# Fitting a minibinder to an Hpt domain

The target is an Hpt domain-containing protein from Pseudomonadota; Hpt domains typically relay phosphoryl groups in bacterial signaling. The site is mostly helical, running from the N-terminus across a face that carries V28, H31, R38 and I39.

Target sequence: MELLKSSRLDREELLRLSPEDDREALAVVAHKIKGAARIAQASRLIECCDELEDACQQALASQEIARRWAATSQAMLELAQALQQQLTLADQGTVSES

Starting binder, with 63 residues in three helices: SKIEILEKIFKKFYGSLGYNYYYLVKEARKKGEKLTPELIEKAKKLDDEKIEEAQEEAKKLLN

A model of the two together, with the target as the first chain:
């Protein structure tokens, strides 16, 4: 599933960035993640991405950025788990004989 | 199903889902150039327009 693969890669990119040193990169990655989150209707992830992007642009303290970075990472993990579960349920709903 | 529709929409719009701003900044960093607010805003608008288009198509398929 391409959406799930992309979400996991984006989370890895997010986790490689530092709230202390990579604020511009964090803002653009949060914006990218928000795009996919809007398609998936992942309301909590959308909110996390907005807050992280805003914190980076307003030059908040690194601790404030780190909290939003961690929340965004967790929301992405939850989305990936939800997508995987829906995929599993869709496969179980298919009857096949071999 | 909802998951199949999301995958179809994602595949159709992949590369457009919030990537204009991402690549604009990435290219500027490579060149050592600063971006104007006008260029950043334009890229974000293009991203939003594509996301809205994808959301509308998703709504049609879920109906």
């Amino acid at each position: 599933m391409e959406l799930l693969k992309s979400s996991r890669l984006d989370r890895e990119e997010l986790l490689r960035l530092s709230p202390e040193d990579d604020r511009e990169a964090l803002a653009v990655v949060a914006h990218k993640i928000k795009g996919a989150a809007r398609i998936a209707q992942a309301s909590r992830l959308i909110e996390c991405c907005d807050e992280l992007e805003d914190a980076c642009q307003q030059a908040l303290a690194s601790q404030e950025i780190a909290r939003r970075w961690a929340a965004t990472s967790q929301a992405m993990l939850e989305l990936a788990q939800a997508l995987q579960q829906q995929l599993t349920l869709a496969d179980q709903g298919t009857v096949s004989e071999s | 199903s909802k998951i199949e529709i999301l995958e179809k929409i994602f595949k159709k719009f992949y590369g457009s889902l919030g990537y204009n701003y991402y690549y604009l900044v990435k290219e500027a960093r490579k060149k050592g150039e600063k971006l104007t607010p006008e260029l950043i805003e334009k890229a974000k608008k293009l991203d939003d327009e594509k996301i809205e288009e994808a959301q509308e198509e998703a709504k049609k398929l879920l109906n």

Every structure and binding effect described here is predicted by computation, not measured. Each round mutates the best design so far, initially the starting binder. Residues belong to the binder unless marked as the target's.

## Around the target's H31 and I39

What happens with K2->S and Y21->V? K2 grazes target Q41, while Y21, on helix 2, lies against target V28 and H31. Predicted affinity is lower. S2 makes no lasting contact, and V21 keeps both partners but probably covers them less fully than a ring.

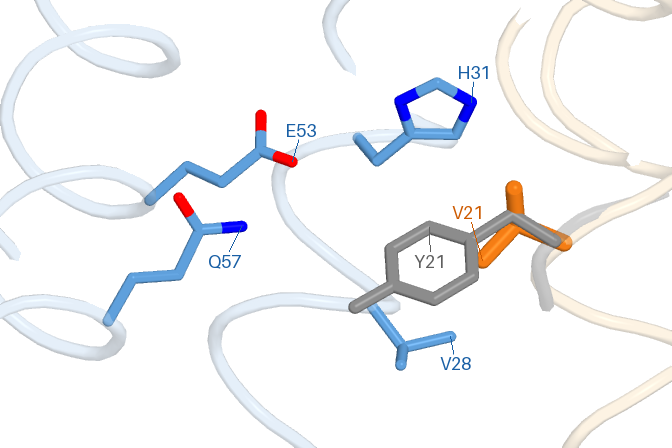
Y21->V near target V28 and H31, with the old side chain gray, the new one orange and target residues blue. Each close-up shows one of several predicted models, with close polar atoms joined by dashes; a bond that most other predictions lack is treated as absent in the text.

How about A43->F with D47->S, on helix 3? A43 has no steady partner, and D47 hydrogen-bonds to target H31. Predicted affinity is about the same, so neither is kept. Neither new residue holds the target, but Y14 picks up target K32 and G35, perhaps offsetting the losses.

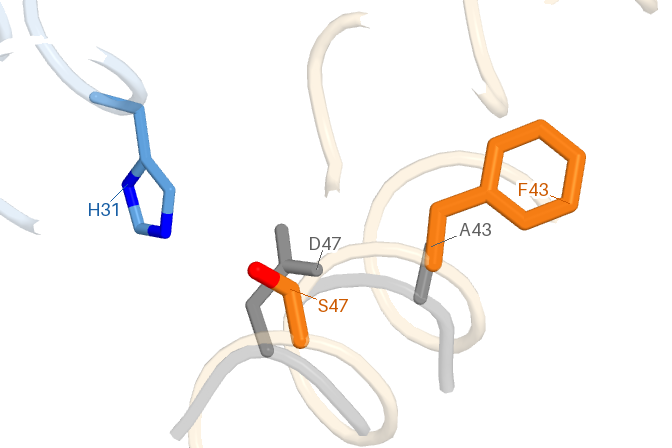
D47->S and A43->F, shown with target H31.

Can helix 1 take I9->L and F10->M? I9 touches target I39, and F10 rests on target E2, L3 and S6. This is a poorer predicted binder. L9 keeps its partner, but M10 loses target S6, suggesting that a flexible chain fills this spot less well than a ring.

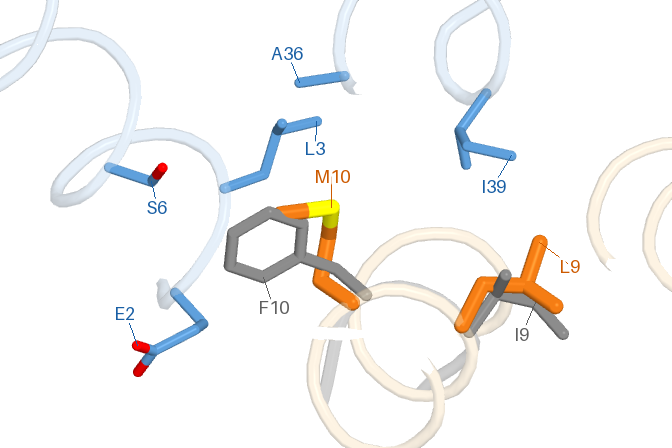
F10->M and I9->L near target E2, L3, S6 and I39.

What do Y19->Q, Y21->T and D48->Q do together? Y19 meets target K32, Y21 covers target V28 and H31, and D48 forms a salt bridge with target R38. Predicted affinity is much lower. Q19 keeps its contact, but T21 and Q48 hardly reach their partners, so lost packing and lost charge pairing may both contribute.

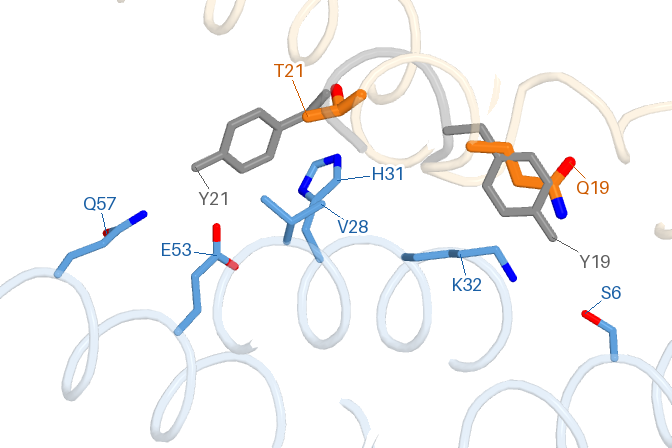
Y21->T and Y19->Q beside target V28, H31 and K32.

## The target's N-terminus and the edges of the site

Is there room for E7->V and A54->I? E7 touches target M1 and hydrogen-bonds to the backbone of target E2 and L3; A54 sits against target I39. The pair lowers predicted affinity. I54 keeps its contact, but valine cannot accept hydrogen bonds from those backbone amides, a likely cost.

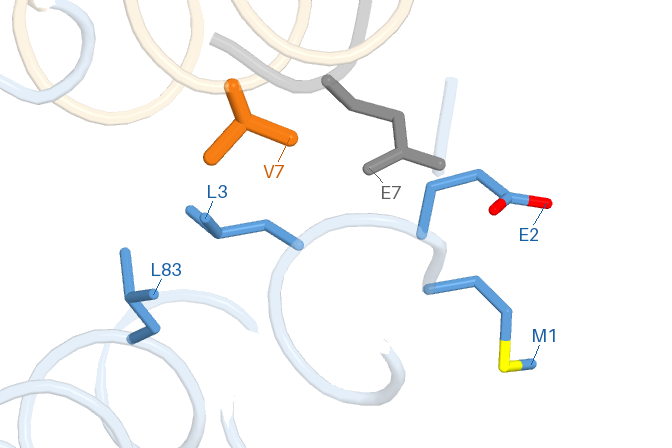
E7->V at target M1, E2 and L3.

Where do L6->A and G18->D lead? L6 contacts target I39 and A40, while G18, in a loop, skims target H31 and K32. Predicted affinity holds roughly level, and neither is adopted. A6 gives up target A40 and D18 settles against target K32, possibly an even trade.

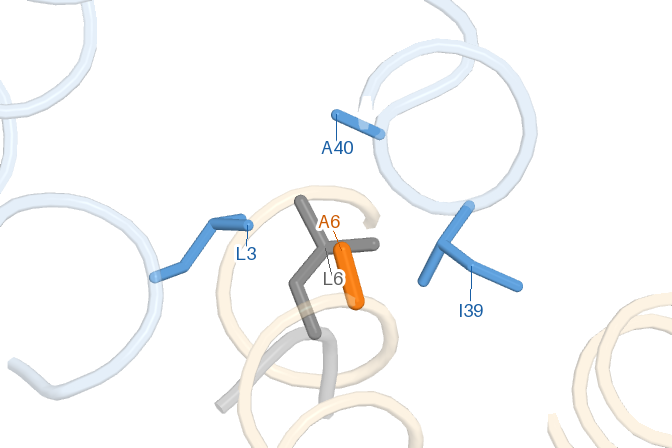
L6->A near target I39 and A40.

What about I9->F and Y22->F? I9 leans on target I39; Y22 hydrogen-bonds to target E13 and touches target V28 and K32. The result is a far poorer predicted binder. No reliable bound arrangement emerges, so contacts cannot say which mutation is responsible.

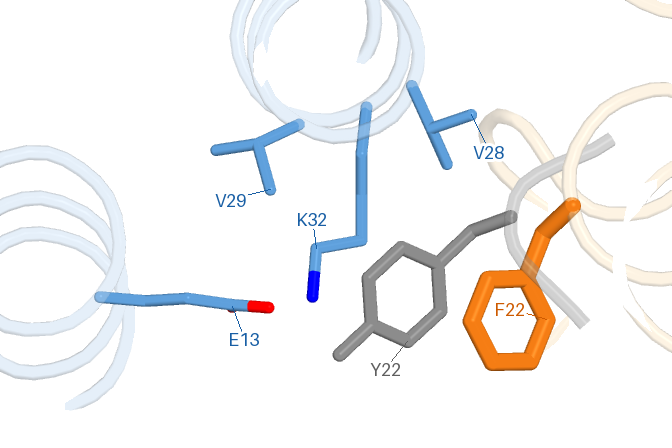
Y22->F with target E13, V28 and K32.

How do E7->D and Q55->E fare? E7 holds the target's N-terminal backbone, and Q55 hydrogen-bonds to the backbone of target R38. Predicted affinity is higher, and this becomes the best design so far. D7 preserves the backbone bonds, while E55 forms a salt bridge with target R38. That charge pair plausibly helps, though neither mutation is tested alone.

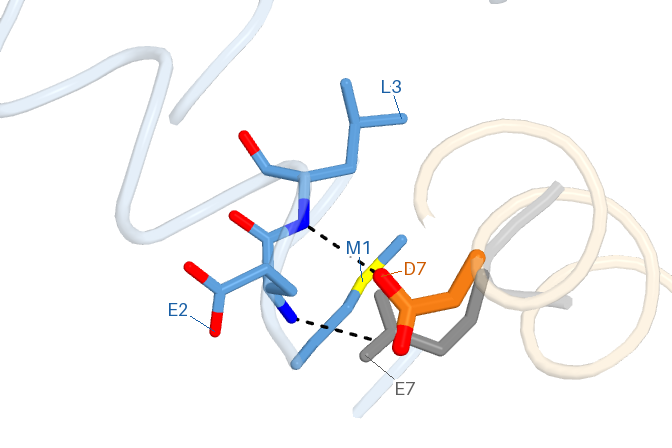
E7->D beside target M1, E2 and L3.

What follows from F10->G, I51->V and E55->D? F10 covers target E2, L3 and S6, I51 meets target G35 and R38, and E55 pairs with that arginine. Predicted affinity falls sharply. V51 retains its partners, but G10 loses nearly all contact and D55 loses the salt bridge, making those two the likelier causes.

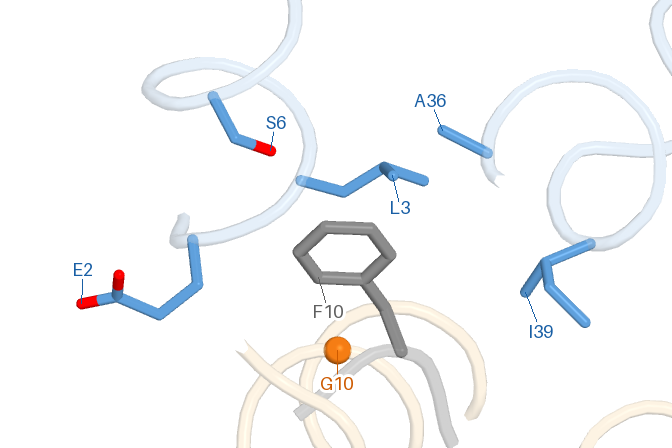
F10->G opposite target E2, L3 and S6.

## The aromatic residues of helices 1 and 2

Does helix 2 accommodate Y21->P and R29->Y? Y21 lies on target V28 and H31, and R29 forms a salt bridge with target E24. Predicted affinity ends up far lower. Y29 finds target D22 and A25, but P21 has no stable contact, and proline may also distort the helix.

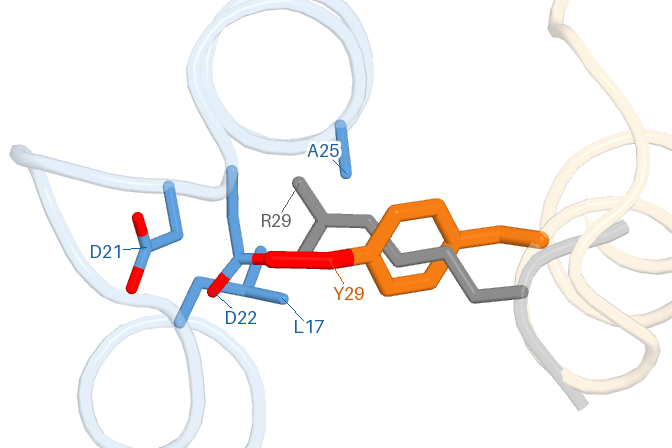
R29->Y near target D22 and A25, with the old binder overlaid on the new pose.

What comes of Y14->F, Y21->I and D47->Y? Y14 has no steady partner, Y21 spans target V28 and H31, and D47 now only brushes target H31. They make a poorer predicted binder. F14 and Y47 both gain contacts around target K32, but I21 loses target H31. Added contacts apparently do not guarantee a gain.

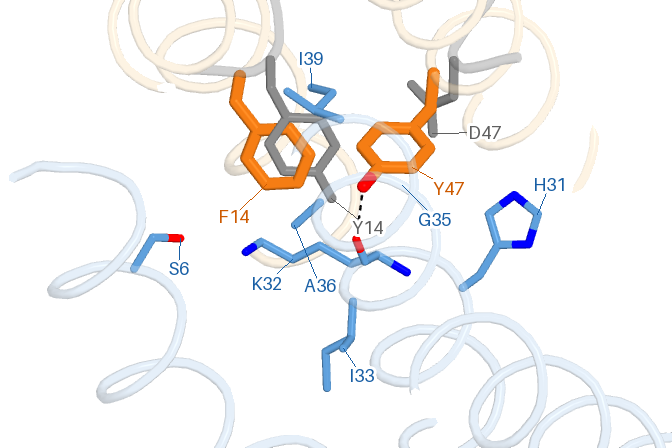
Y14->F and D47->Y around target H31, K32, G35 and A36.

How does the design respond to Y14->E and E55->D? Y14 makes no lasting contact, whereas E55 pairs with target R38. Predicted affinity drops steeply. E14 puts negative charge near target E2, probably causing repulsion, and the shorter D55 loses the salt bridge.

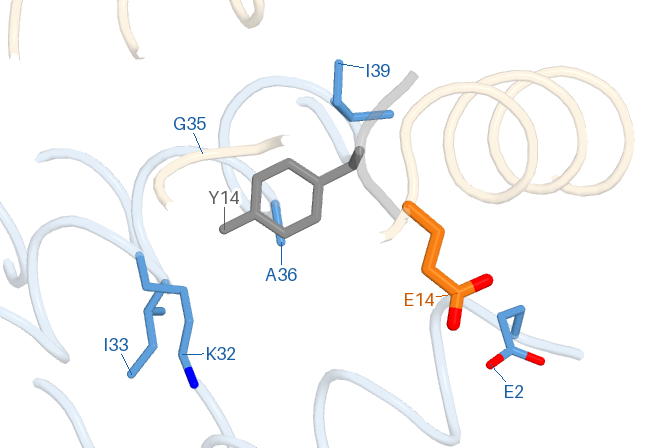
Y14->E with target E2 and K32.

And F10->V with E52->Q? F10 sits on target E2, L3 and S6, while E52 grazes target R38. Predicted affinity is lower. Q52 remains marginal, and V10, like methionine earlier, misses target S6, again suggesting that the ring's reach matters.

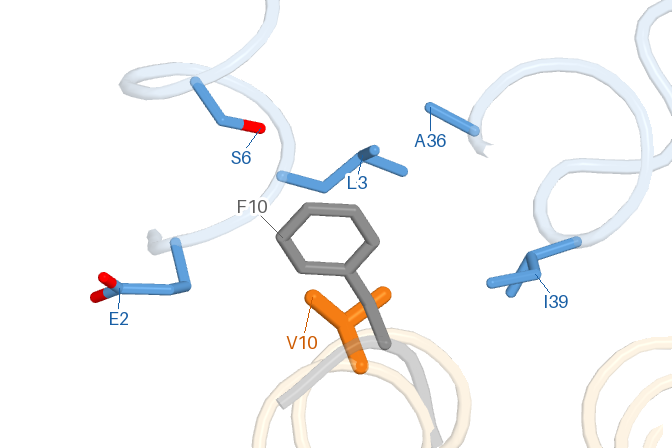
F10->V facing target E2, L3 and S6.

What is the effect of I3->L, Y22->A and I51->V? I3 touches target M1 and Q86, Y22 meets target E13, V28 and K32, and I51 lies against target G35 and R38. This is a much better predicted binder, and becomes the best design so far. L3 and V51 keep their partners, while A22 only skims target V28. Elsewhere, F10 gains target A36, and L17 gains target G35 and A36. Smaller side chains may let the binder seat more closely, but no single mutation can take the credit.

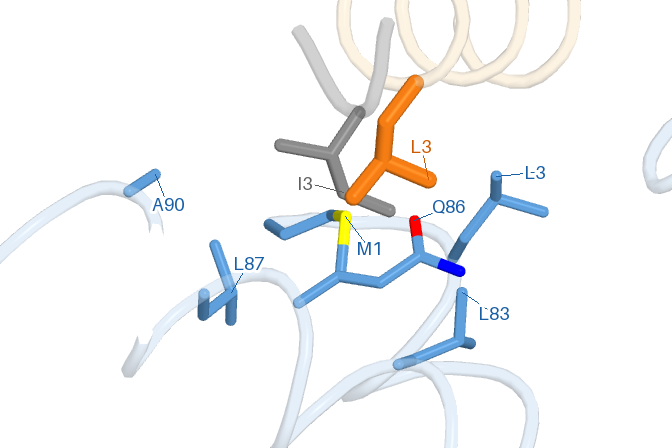
I3->L near target M1 and Q86.

## The loops and helix 3

What changes with F13->V, L17->W and L35->N? L17 nestles against target G35 and A36; F13 and L35 just brush target I39 and E24, respectively. Predicted affinity is far lower. The binder shifts, and although V13 meets target I39, W17 and N35 hold nothing steadily. Tryptophan may be too bulky for leucine's spot.

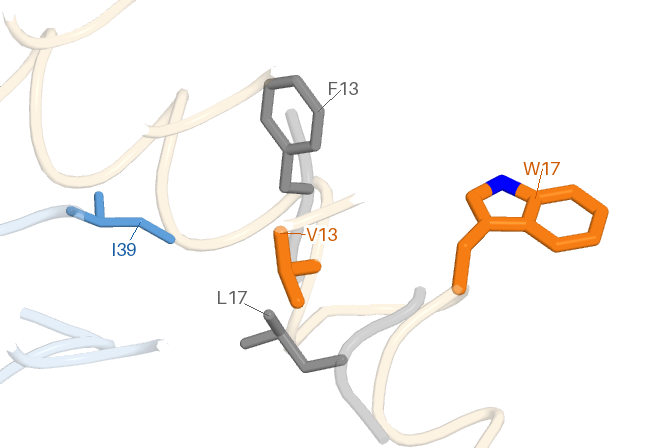
L17->W and F13->V with target I39, the old binder overlaid on the new pose.

How do L35->T and E55->D work out? L35 is at the fringe of target E24, and E55 pairs with target R38. The design is a poorer predicted binder. T35 stays peripheral, while D55 once more loses the salt bridge, probably because aspartate is too short.

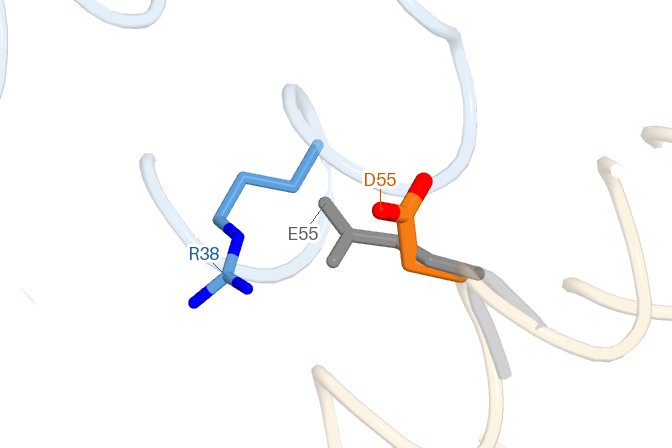
E55->D opposite target R38.

Where do Y21->A and V51->L leave things? Y21 now contacts target A27, V28 and H31 and hydrogen-bonds to target Q57; V51 meets target G35 and R38. Predicted affinity is much lower. L51 adds target I39, but A21 scarcely reaches the target and L17 loses target G35 and A36. The missing ring and extra bulk at 51 could both hurt.

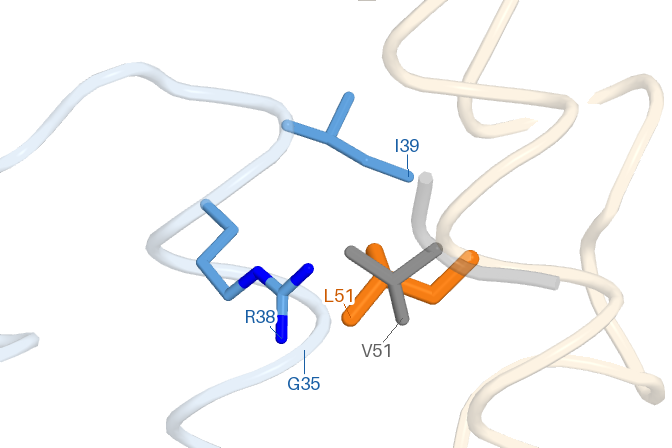
V51->L against target G35, R38 and I39.

What about E52->L, A54->S and L62->F? A54 rests on target I39, while E52 and L62 graze target R38 and Q41, respectively. Predicted affinity goes down. All three positions keep similar contacts, which leave the decline unexplained.

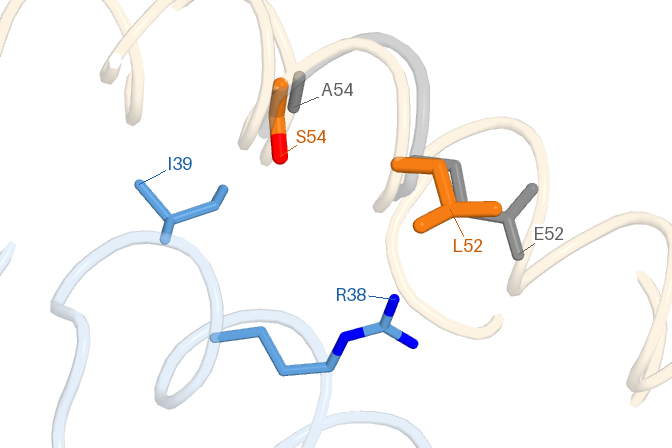
A54->S and E52->L near target R38 and I39.

## What the target wants

The best design overall carries I3->L, E7->D, Y22->A, I51->V and Q55->E. It is a far better predicted binder than the start, with a confidently modelled interface.

Final sequence: SKLEILDKIFKKFYGSLGYNYAYLVKEARKKGEKLTPELIEKAKKLDDEKVEEAEEEAKKLLN

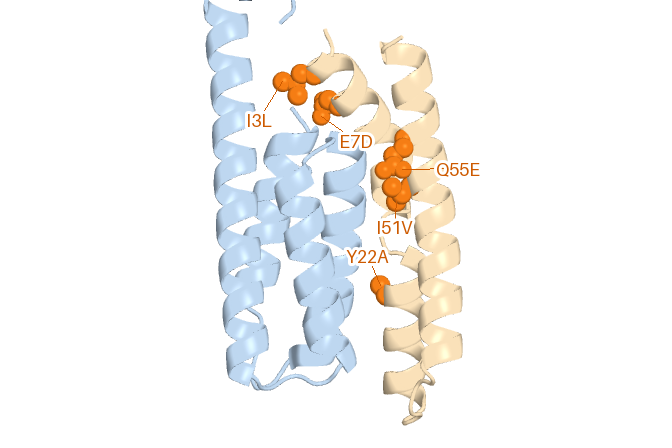
The final complex, with the target pale blue, the binder pale orange and side chains that differ from the start as orange spheres.

Because mutations came in groups, the lessons for individual positions are inferences. The predictions favor two aromatic anchors: F10 over target E2, L3, S6, A36 and I39, and Y21 across target A27, V28 and H31. Every design replacing either has lower predicted affinity.

They also favor acids in specific places: D7 to accept hydrogen bonds from the target's N-terminal backbone, and D48 and E55 to pair with target R38. K44 supplies the opposite charge for target E53. Modest nonpolar side chains complete the fit, with L3 by target M1, L17 and V51 around target G35, A54 on target I39 and just an alanine at 22.

The predictions argue against removing either anchor ring, putting a nonpolar residue at 7, shortening E55, placing an acid at 14 near target E2, or adding bulk at 17 and 51.